The target was an HPr domain-containing protein from Eubacteriales.

Target sequence: MSEFFVSLSSIEDVRQFVNAATCCPCEVDVLSGRYVIDAKSIMGLFSLDLSHPVKVEVHGSDADRSAFEQSVAAFEVKQTQ

Starting nanobody, numbered sequentially along the chain: DVQLVESGGGSVQAGGSLRLSCAASGKISSRNLKGWFRQAPGKEREGVAAGTKKEKETYYADSVKGRFTVSLDNAENTVYLQMNSLKPEDTALYYCAAYMEEPEKKGKEKLKLYWGQGTQVTVSS

In silico complex, binder last:
């Protein structure tokens, strides 16, 4: 399981993120607080508080997870603090 | 700040129609995503329909496709939800929502979500 954080700071960011998730052969979850949302559901993502980074979990092979993370790298943020 | 005020809710028989309206205070651009969410008793809030005027893009939950239509007026301050062929499962508190892209720091924007107070829709069989 690969997990990382993304910041989606515009509607276009959300569109691009969902498009990338839809092209991914794996299940991709987005987590915010207690909510777990299917990243392939744009209406699901719009229900989350996107004013801060959200956690992404990719459930698939190492190759698929790496390819997906690379495809959304522009949105990735370092959640160290 | 942005305030959102819903209206148009009420009770209707299954198969009927209602039109919800949401008036926004503050300036909302044609790029801002505006839409509707709902929460039925005992369930999590779910997205129903949303769109932007500039991109002419609309999004719908599968459960409402073909029955509900989101639209925006020319002033971009009012969002509508036309609900046709209503079913008892559409019974919920309906919230208007708007996503605002706000400057945060150099070259970056923050996506902030504003919610209305909700308007009740009840569909009886």
């Amino acid at each position: 399981m690969s997990e990382f954080f993304v910041s989606l700071s515009s509607i276009e960011d959300v569109r691009q993120f969902v498009n990338a998730a839809t092209c991914c052969p794996c299940e991709v979850d987005v987590l915010s607080g207690r909510y777990v949302i299917d990243a392939k559901s744009i209406m699901g993502l719009f229900s989350l508080d996107l004013s801060h980074p959200v956690k992404v979990e990719v459930h698939g092979s190492d190759a698929d997870r790496s390819a997906f993370e690379q495809s959304v790298a522009a949105f990735e943020v370092k959640q160290t603090q | 700040d942005v305030q959102l005020v819903e209206s148009g809710g009420g009770s209707v028989q299954a198969g009927g129609s209602l039109r919800l309206s949401c008036a926004a205070s503050g300036k909302i651009s044609s790029r801002n995503l505006k839409g509707w969410f709902r929460q039925a008793p005992g369930k999590e809030r779910e997205g129903v329909a949303a769109g932007t005027k500039k991109e002419k893009e609309t999004y719908y939950a599968d459960s409402v496709k073909g029955r509900f239509t989101v639209s925006l007026d020319n002033a971009e301050n009012t969002v509508y939800l036309q609900m046709n062929s209503l079913k008892p499962e559409d019974t919920a508190l309906y919230y208007c929502a708007a996503y605002m892209e706000e400057p945060e720091k150099k070259g970056k924007e923050k996506l902030k979500l504003y919610w209305g107070q909700g308007t009740q829709v009840t569909v009886s069989s």

All structures and binding effects here were computed, not measured, and may be mistaken.

## Round 1: positions 31 and 99

The binder received asparagine in place of Arg31 in CDR1 and isoleucine in place of Tyr99 in CDR3. It ranked better and became the parent sequence.

Arg31 had made no consistent contact, whereas Asn31 grazed target Ile11. Ile99 kept tyrosine's packing against target Phe46 but gave up the hydrogen bond to its backbone and the contact with target Ile11. That residue also lost binder Leu33 and gained packing from binder Glu101. These mixed changes did not clearly explain the improvement.

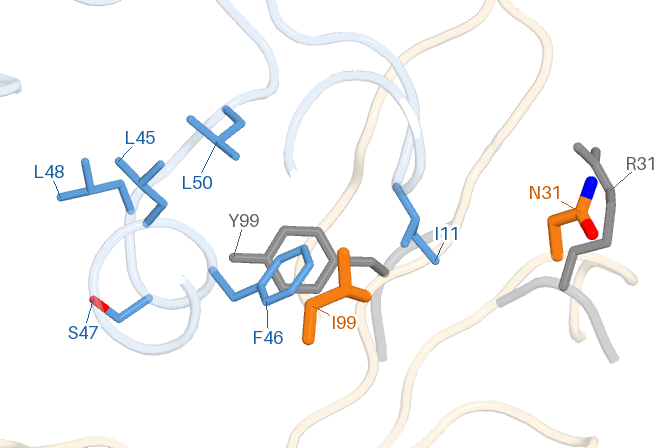
Isoleucine in place of Tyr99 and asparagine in place of Arg31, with old side chains gray, new ones orange, and target residues including Ile11 and Phe46 blue. Each close-up shows one of several predicted models, with close polar atoms joined by dashes; the text follows the consensus of the predictions, so the two can differ.

## Round 2: positions 109 and 111

With valine in place of both Glu109 and Leu111 in CDR3, the modelled interaction got far weaker.

Glu109 had only brushed target Ser9 and Ser10, while Leu111 had packed against both and against target Leu50. The variant could not be placed reliably. Shortening residue 111 may have left a gap, though neither substitution was tested alone.

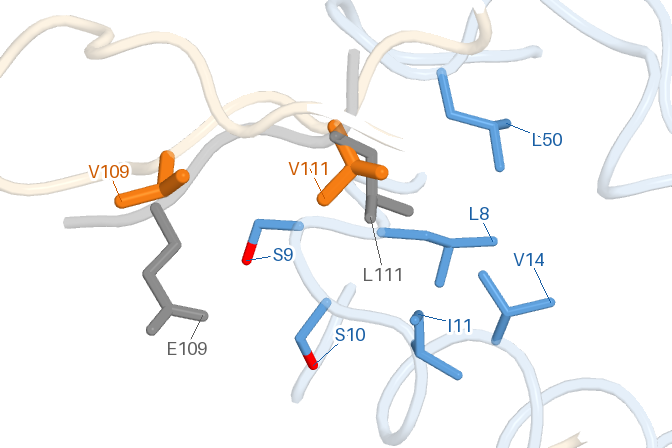
Valine in place of Glu109 and Leu111, overlaid on the parent's pose beside target Ser9, Ser10 and Leu50.

## Round 3: positions 33 and 109

Tyrosine in place of Leu33 in CDR1, with arginine in place of Glu109, made the design less likely to bind, by the model.

Leu33 had rested against target Phe46, and the variant had no dependable pose. A bulkier ring may have crowded that contact, or the charge reversal near target Ser9 and Ser10 may have mattered.

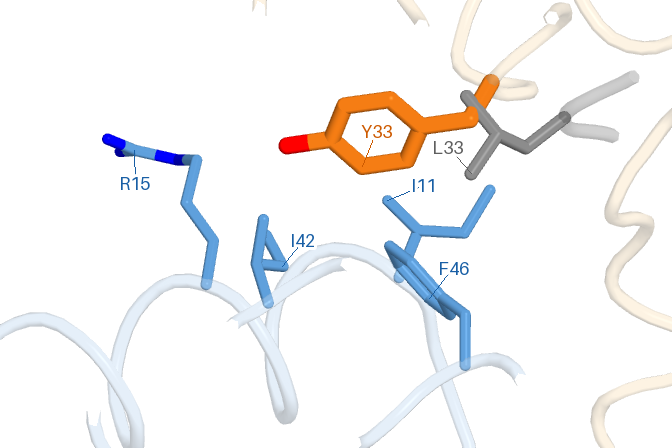
Tyrosine in place of Leu33, near target Ile11, Ile42 and Phe46.

## Round 4: positions 110 and 113

CDR3 took alanine in place of Lys110 and tryptophan in place of Leu113, and the design ranked far worse.

The old contacts were light: Lys110 with target Ser9 and Ser51, and Leu113 with target Phe46, Ser47 and Leu48. The new arrangement was uncertain, so crowding by the large tryptophan ring was only a possibility.

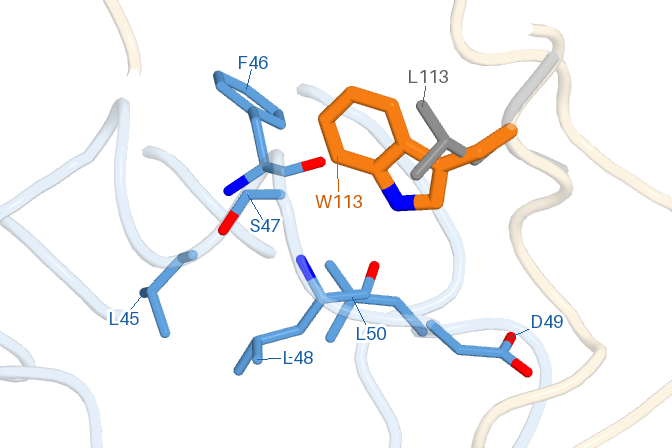
Tryptophan in place of Leu113, overlaid on the parent's pose beside target Phe46, Ser47 and Leu48.

## Round 5: positions 33 and 113

Asparagine in place of Leu33 and serine in place of Leu113 left the modelled interaction far weaker.

Both binder leucines had reached target Phe46, Leu33 closely and Leu113 marginally. No reliable complex emerged. Small polar side chains probably covered the aromatic ring poorly, but their separate effects were unknown.

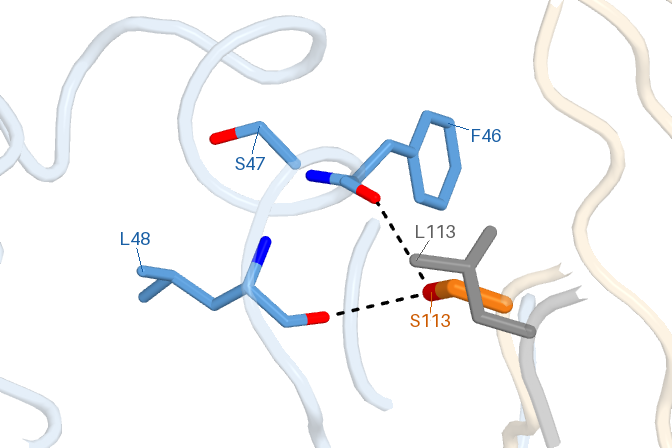
Serine in place of Leu113, near target Phe46, Ser47 and Leu48.

## Round 6: positions 50 and 99

With asparagine in place of Ala50 in CDR2 and leucine in place of Ile99, the design was far less likely to bind, by the model.

Ala50 had packed against target Met43, and Ile99 against target Phe46. The new contacts could not be assigned. Asparagine may have been too large and polar beside methionine, or leucine's different branching may have spoiled the fit.

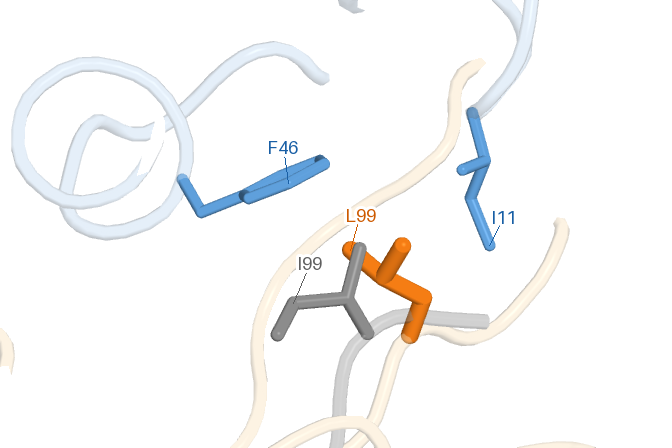
Leucine in place of Ile99, overlaid on the parent's pose beside target Ile11 and Phe46.

## Round 7: position 111

The sole substitution was histidine in place of Leu111, and it ranked far worse.

Leucine had lain against target Ser9, Ser10 and Leu50, and replacing it was enough to make the binder's placement uncertain. A flat, polar ring presumably matched this site less well than a branched hydrocarbon.

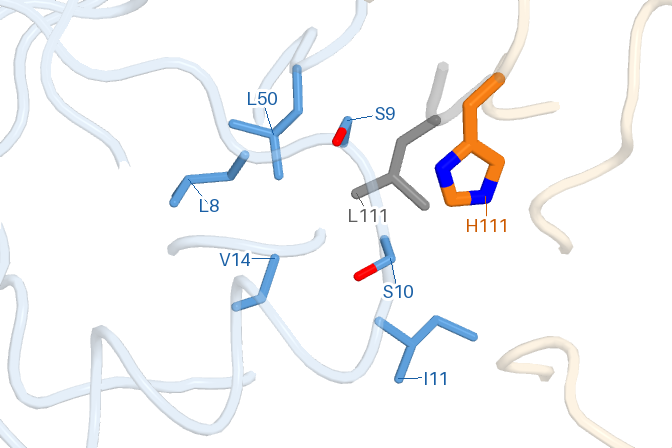
Histidine in place of Leu111, overlaid on the parent's pose beside target Ser9, Ser10 and Leu50.

## Round 8: position 110

Leucine in place of Lys110 left the modelled interaction essentially unchanged, and the parent sequence was retained.

Lysine had skimmed target Ser9 and Ser51, whereas leucine packed against Ser51. Apparently the positive charge was dispensable, and hydrophobic contact with a small polar residue added little.

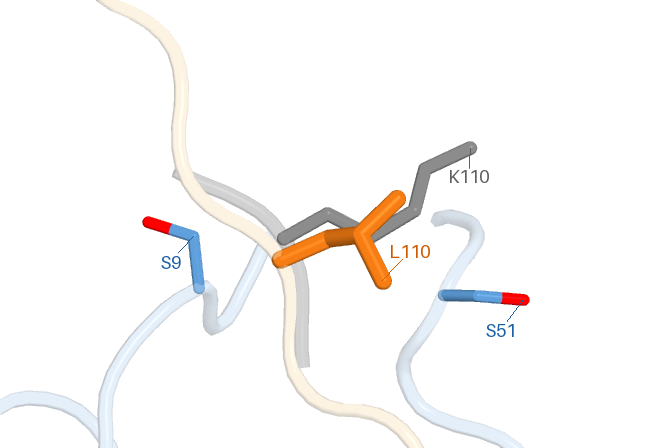
Leucine in place of Lys110, near target Ser9 and Ser51.

## Round 9: positions 34 and 109

Leucine in place of both Lys34 in CDR1 and Glu109 in CDR3 made the design more likely to bind, by the model. Both entered the parent sequence.

Position 34 had no persistent target contact before or after, and Leu109 touched target Ser9 and Ser10 as lightly as glutamate had. Elsewhere, binder Tyr59 gained a hydrogen bond to target Arg15. The benefit may have been indirect, through loop positioning, and could have come from either substitution.

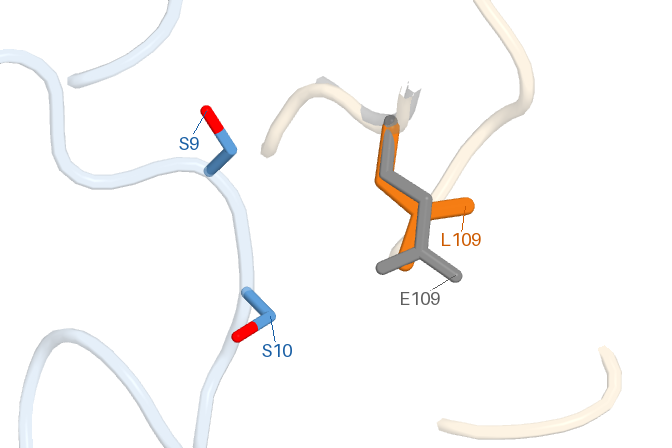
Leucine in place of Glu109, near target Ser9 and Ser10.

## Round 10: positions 32 and 113

The binder took glutamate in place of Asn32 in CDR1 and phenylalanine in place of Leu113, and ranked far worse.

Residue 32 still grazed target Ile11, while residue 113 shifted its packing from target Ser47 to Phe46. In the binder's framework, Phe37 gained contact with target Phe46, and Glu44 packed against and hydrogen-bonded to target Tyr35. These added contacts did not explain the decline.

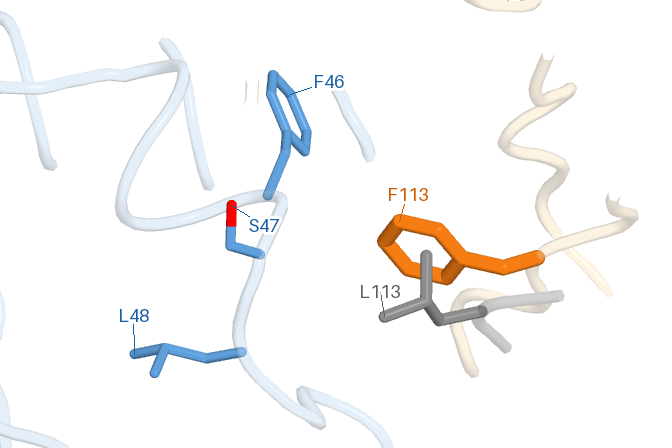
Phenylalanine in place of Leu113, near target Phe46, Ser47 and Leu48.

## Round 11: position 32

With threonine in place of Asn32, the modelled interaction got weaker.

Both side chains only brushed target Ile11. Binder Phe37 gained packing against target Phe46, and binder Glu44 formed a salt bridge with target Arg34, but binder Glu101 and Leu113 lost their packing against target Ile11 and Ser47, respectively. Threonine, which branches close to the backbone, may have shifted CDR1 unfavorably.

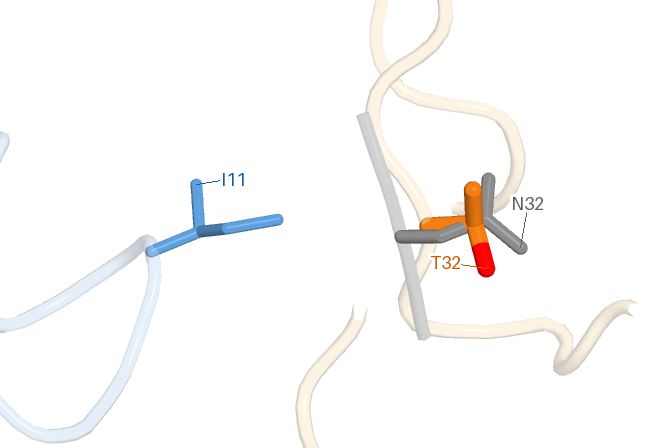
Threonine in place of Asn32, near target Ile11.

## Round 12: position 99

Histidine in place of Ile99 made the modelled interaction stronger and was carried into the parent sequence.

Isoleucine had simply packed against target Phe46. Histidine kept that contact, hydrogen-bonded to the Phe46 backbone and reached target Leu50. Binder Leu33 and Phe37 gained packing against target Ile11 and Phe46, respectively, although binder Leu113 lost its packing against target Ser47.

The compact ring probably combined a good fit with a well-placed polar atom. The original tyrosine had also bonded to that backbone, so the hydrogen bond was unlikely to be the whole explanation.

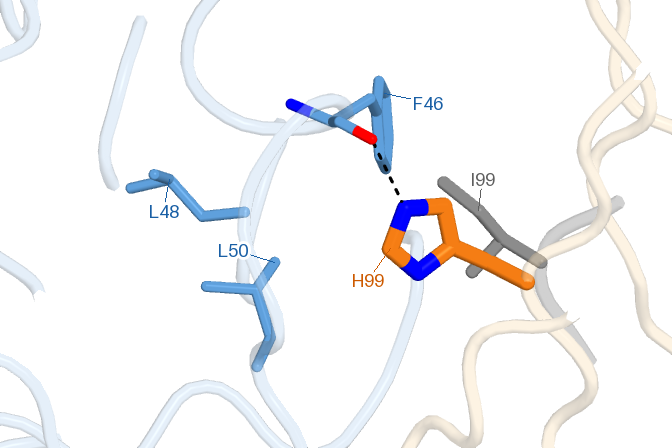
Histidine in place of Ile99, near target Phe46, Leu48 and Leu50.

## Round 13: positions 57 and 110

Aspartate in place of Glu57 in CDR2, together with tyrosine in place of Lys110, ranked far worse.

Glu57 had made only glancing contact with target Arg15, as had Lys110 with target Ser9. The variant gave no trustworthy pose, and such faint contacts did not reveal why a shorter acid and a bulky ring together cost so much.

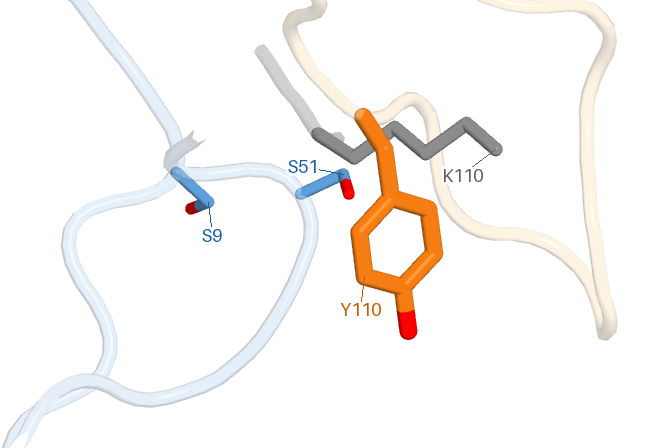
Tyrosine in place of Lys110, near target Ser9 and Ser51.

## Round 14: position 33

By the model, threonine in place of Leu33 made the design far less likely to bind.

Leucine had bridged target Ile11 and Phe46, and without it the binder's position was unresolved. Threonine was probably too short and polar to span these hydrophobic residues. The earlier tyrosine and asparagine variants, though paired with other substitutions, were consistent with a need for leucine's size and character.

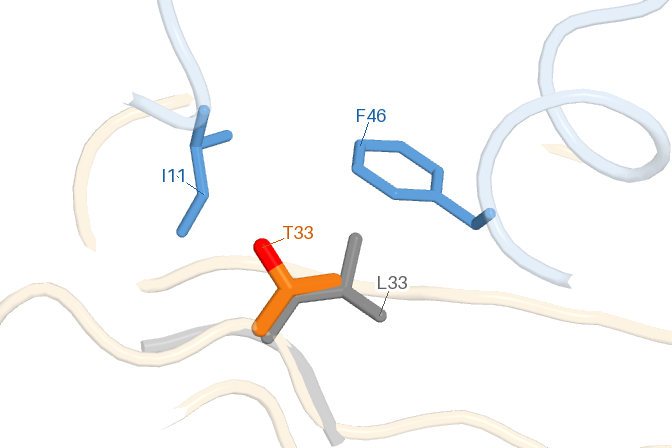
Threonine in place of Leu33, overlaid on the parent's pose beside target Ile11 and Phe46.

## Round 15: positions 59 and 111

With aspartate in place of Tyr59 in CDR2 and glutamine in place of Leu111, the modelled interaction became far weaker.

Tyr59 had covered target Arg15, Ile42, Met43 and Phe46. Leu111 had packed against target Ser9, Ser10 and Leu50, with its backbone hydrogen-bonded to that of target Ser51. The new contacts were uncertain, but both substitutions removed nonpolar surface that probably supported the interface.

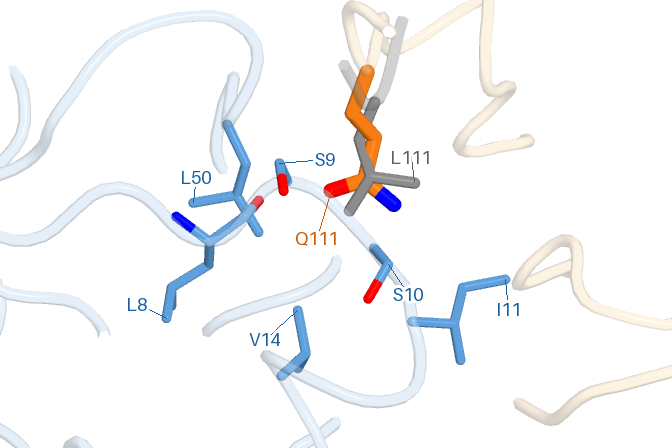
Glutamine in place of Leu111, near target Ser9, Ser10 and Leu50.

## Round 16: positions 109 and 110

CDR3 received glutamate in place of Leu109 and histidine in place of Lys110. The design ranked far worse, leaving the parent sequence unchanged.

Residue 109 still skimmed target Ser9, and His110 packed against target Ser51 where lysine had only brushed Ser9. Binder Leu111 gained packing against target Ile11, while binder Tyr59 lost its packing against target Arg15. That loss may have contributed, but the contacts hardly accounted for so large a drop.

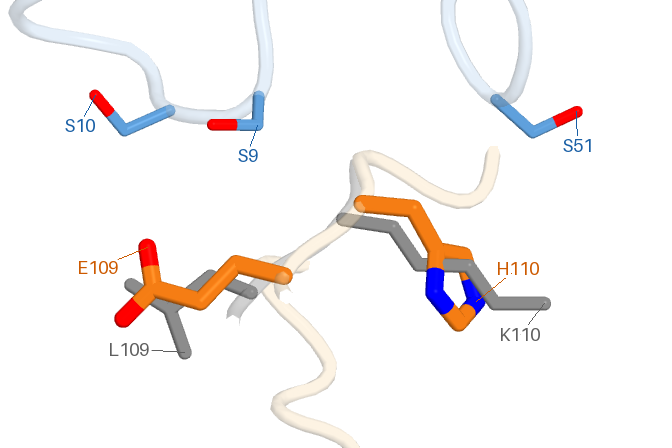
Glutamate in place of Leu109 and histidine in place of Lys110, near target Ser9, Ser10 and Ser51.

## What the predictions favored

The best design came from round 12 and carried Asn31, Leu34, His99 and Leu109. It ranked far better than the start, and its interface was predicted with moderate confidence.

Final sequence: DVQLVESGGGSVQAGGSLRLSCAASGKISSNNLLGWFRQAPGKEREGVAAGTKKEKETYYADSVKGRFTVSLDNAENTVYLQMNSLKPEDTALYYCAAHMEEPEKKGKLKLKLYWGQGTQVTVSS

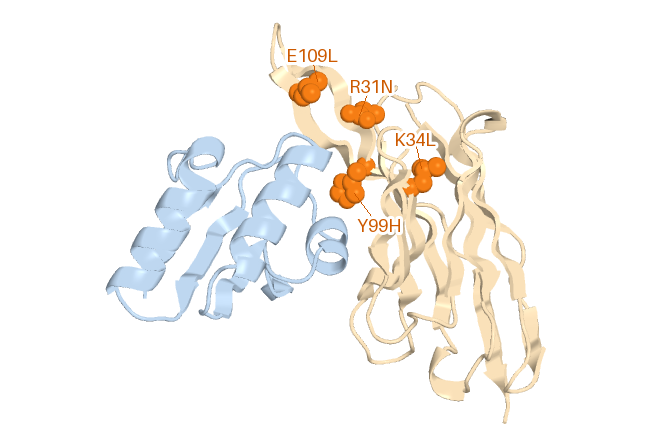
The whole final complex, with the target pale blue, the binder pale orange and side chains that differ from the start as orange spheres.

The predictions favored close packing around target Ile11, Met43, Phe46 and Leu50. Single substitutions gave the clearest support for leucine at binder positions 33 and 111, and for a compact, hydrogen-bonding histidine at 99. The binder's aromatic Phe37 and Tyr59 and small Ala50 covered target Met43. Binder Glu101 hydrogen-bonded to the target's Ile11 backbone, and binder Glu55 formed a salt bridge with target Arg15 despite lying near the like-charged target Glu12. None of these supporting positions was tested alone.

The predictions argued against small polar side chains at binder position 33 and histidine at 111. Paired substitutions cautioned, less directly, against valine or glutamine at 111, enlarging Ala50, removing the Tyr59 ring and replacing Leu113. Even the lightly touching Asn32 was preferred to threonine, and extra contacts alone did not ensure a stronger predicted interaction.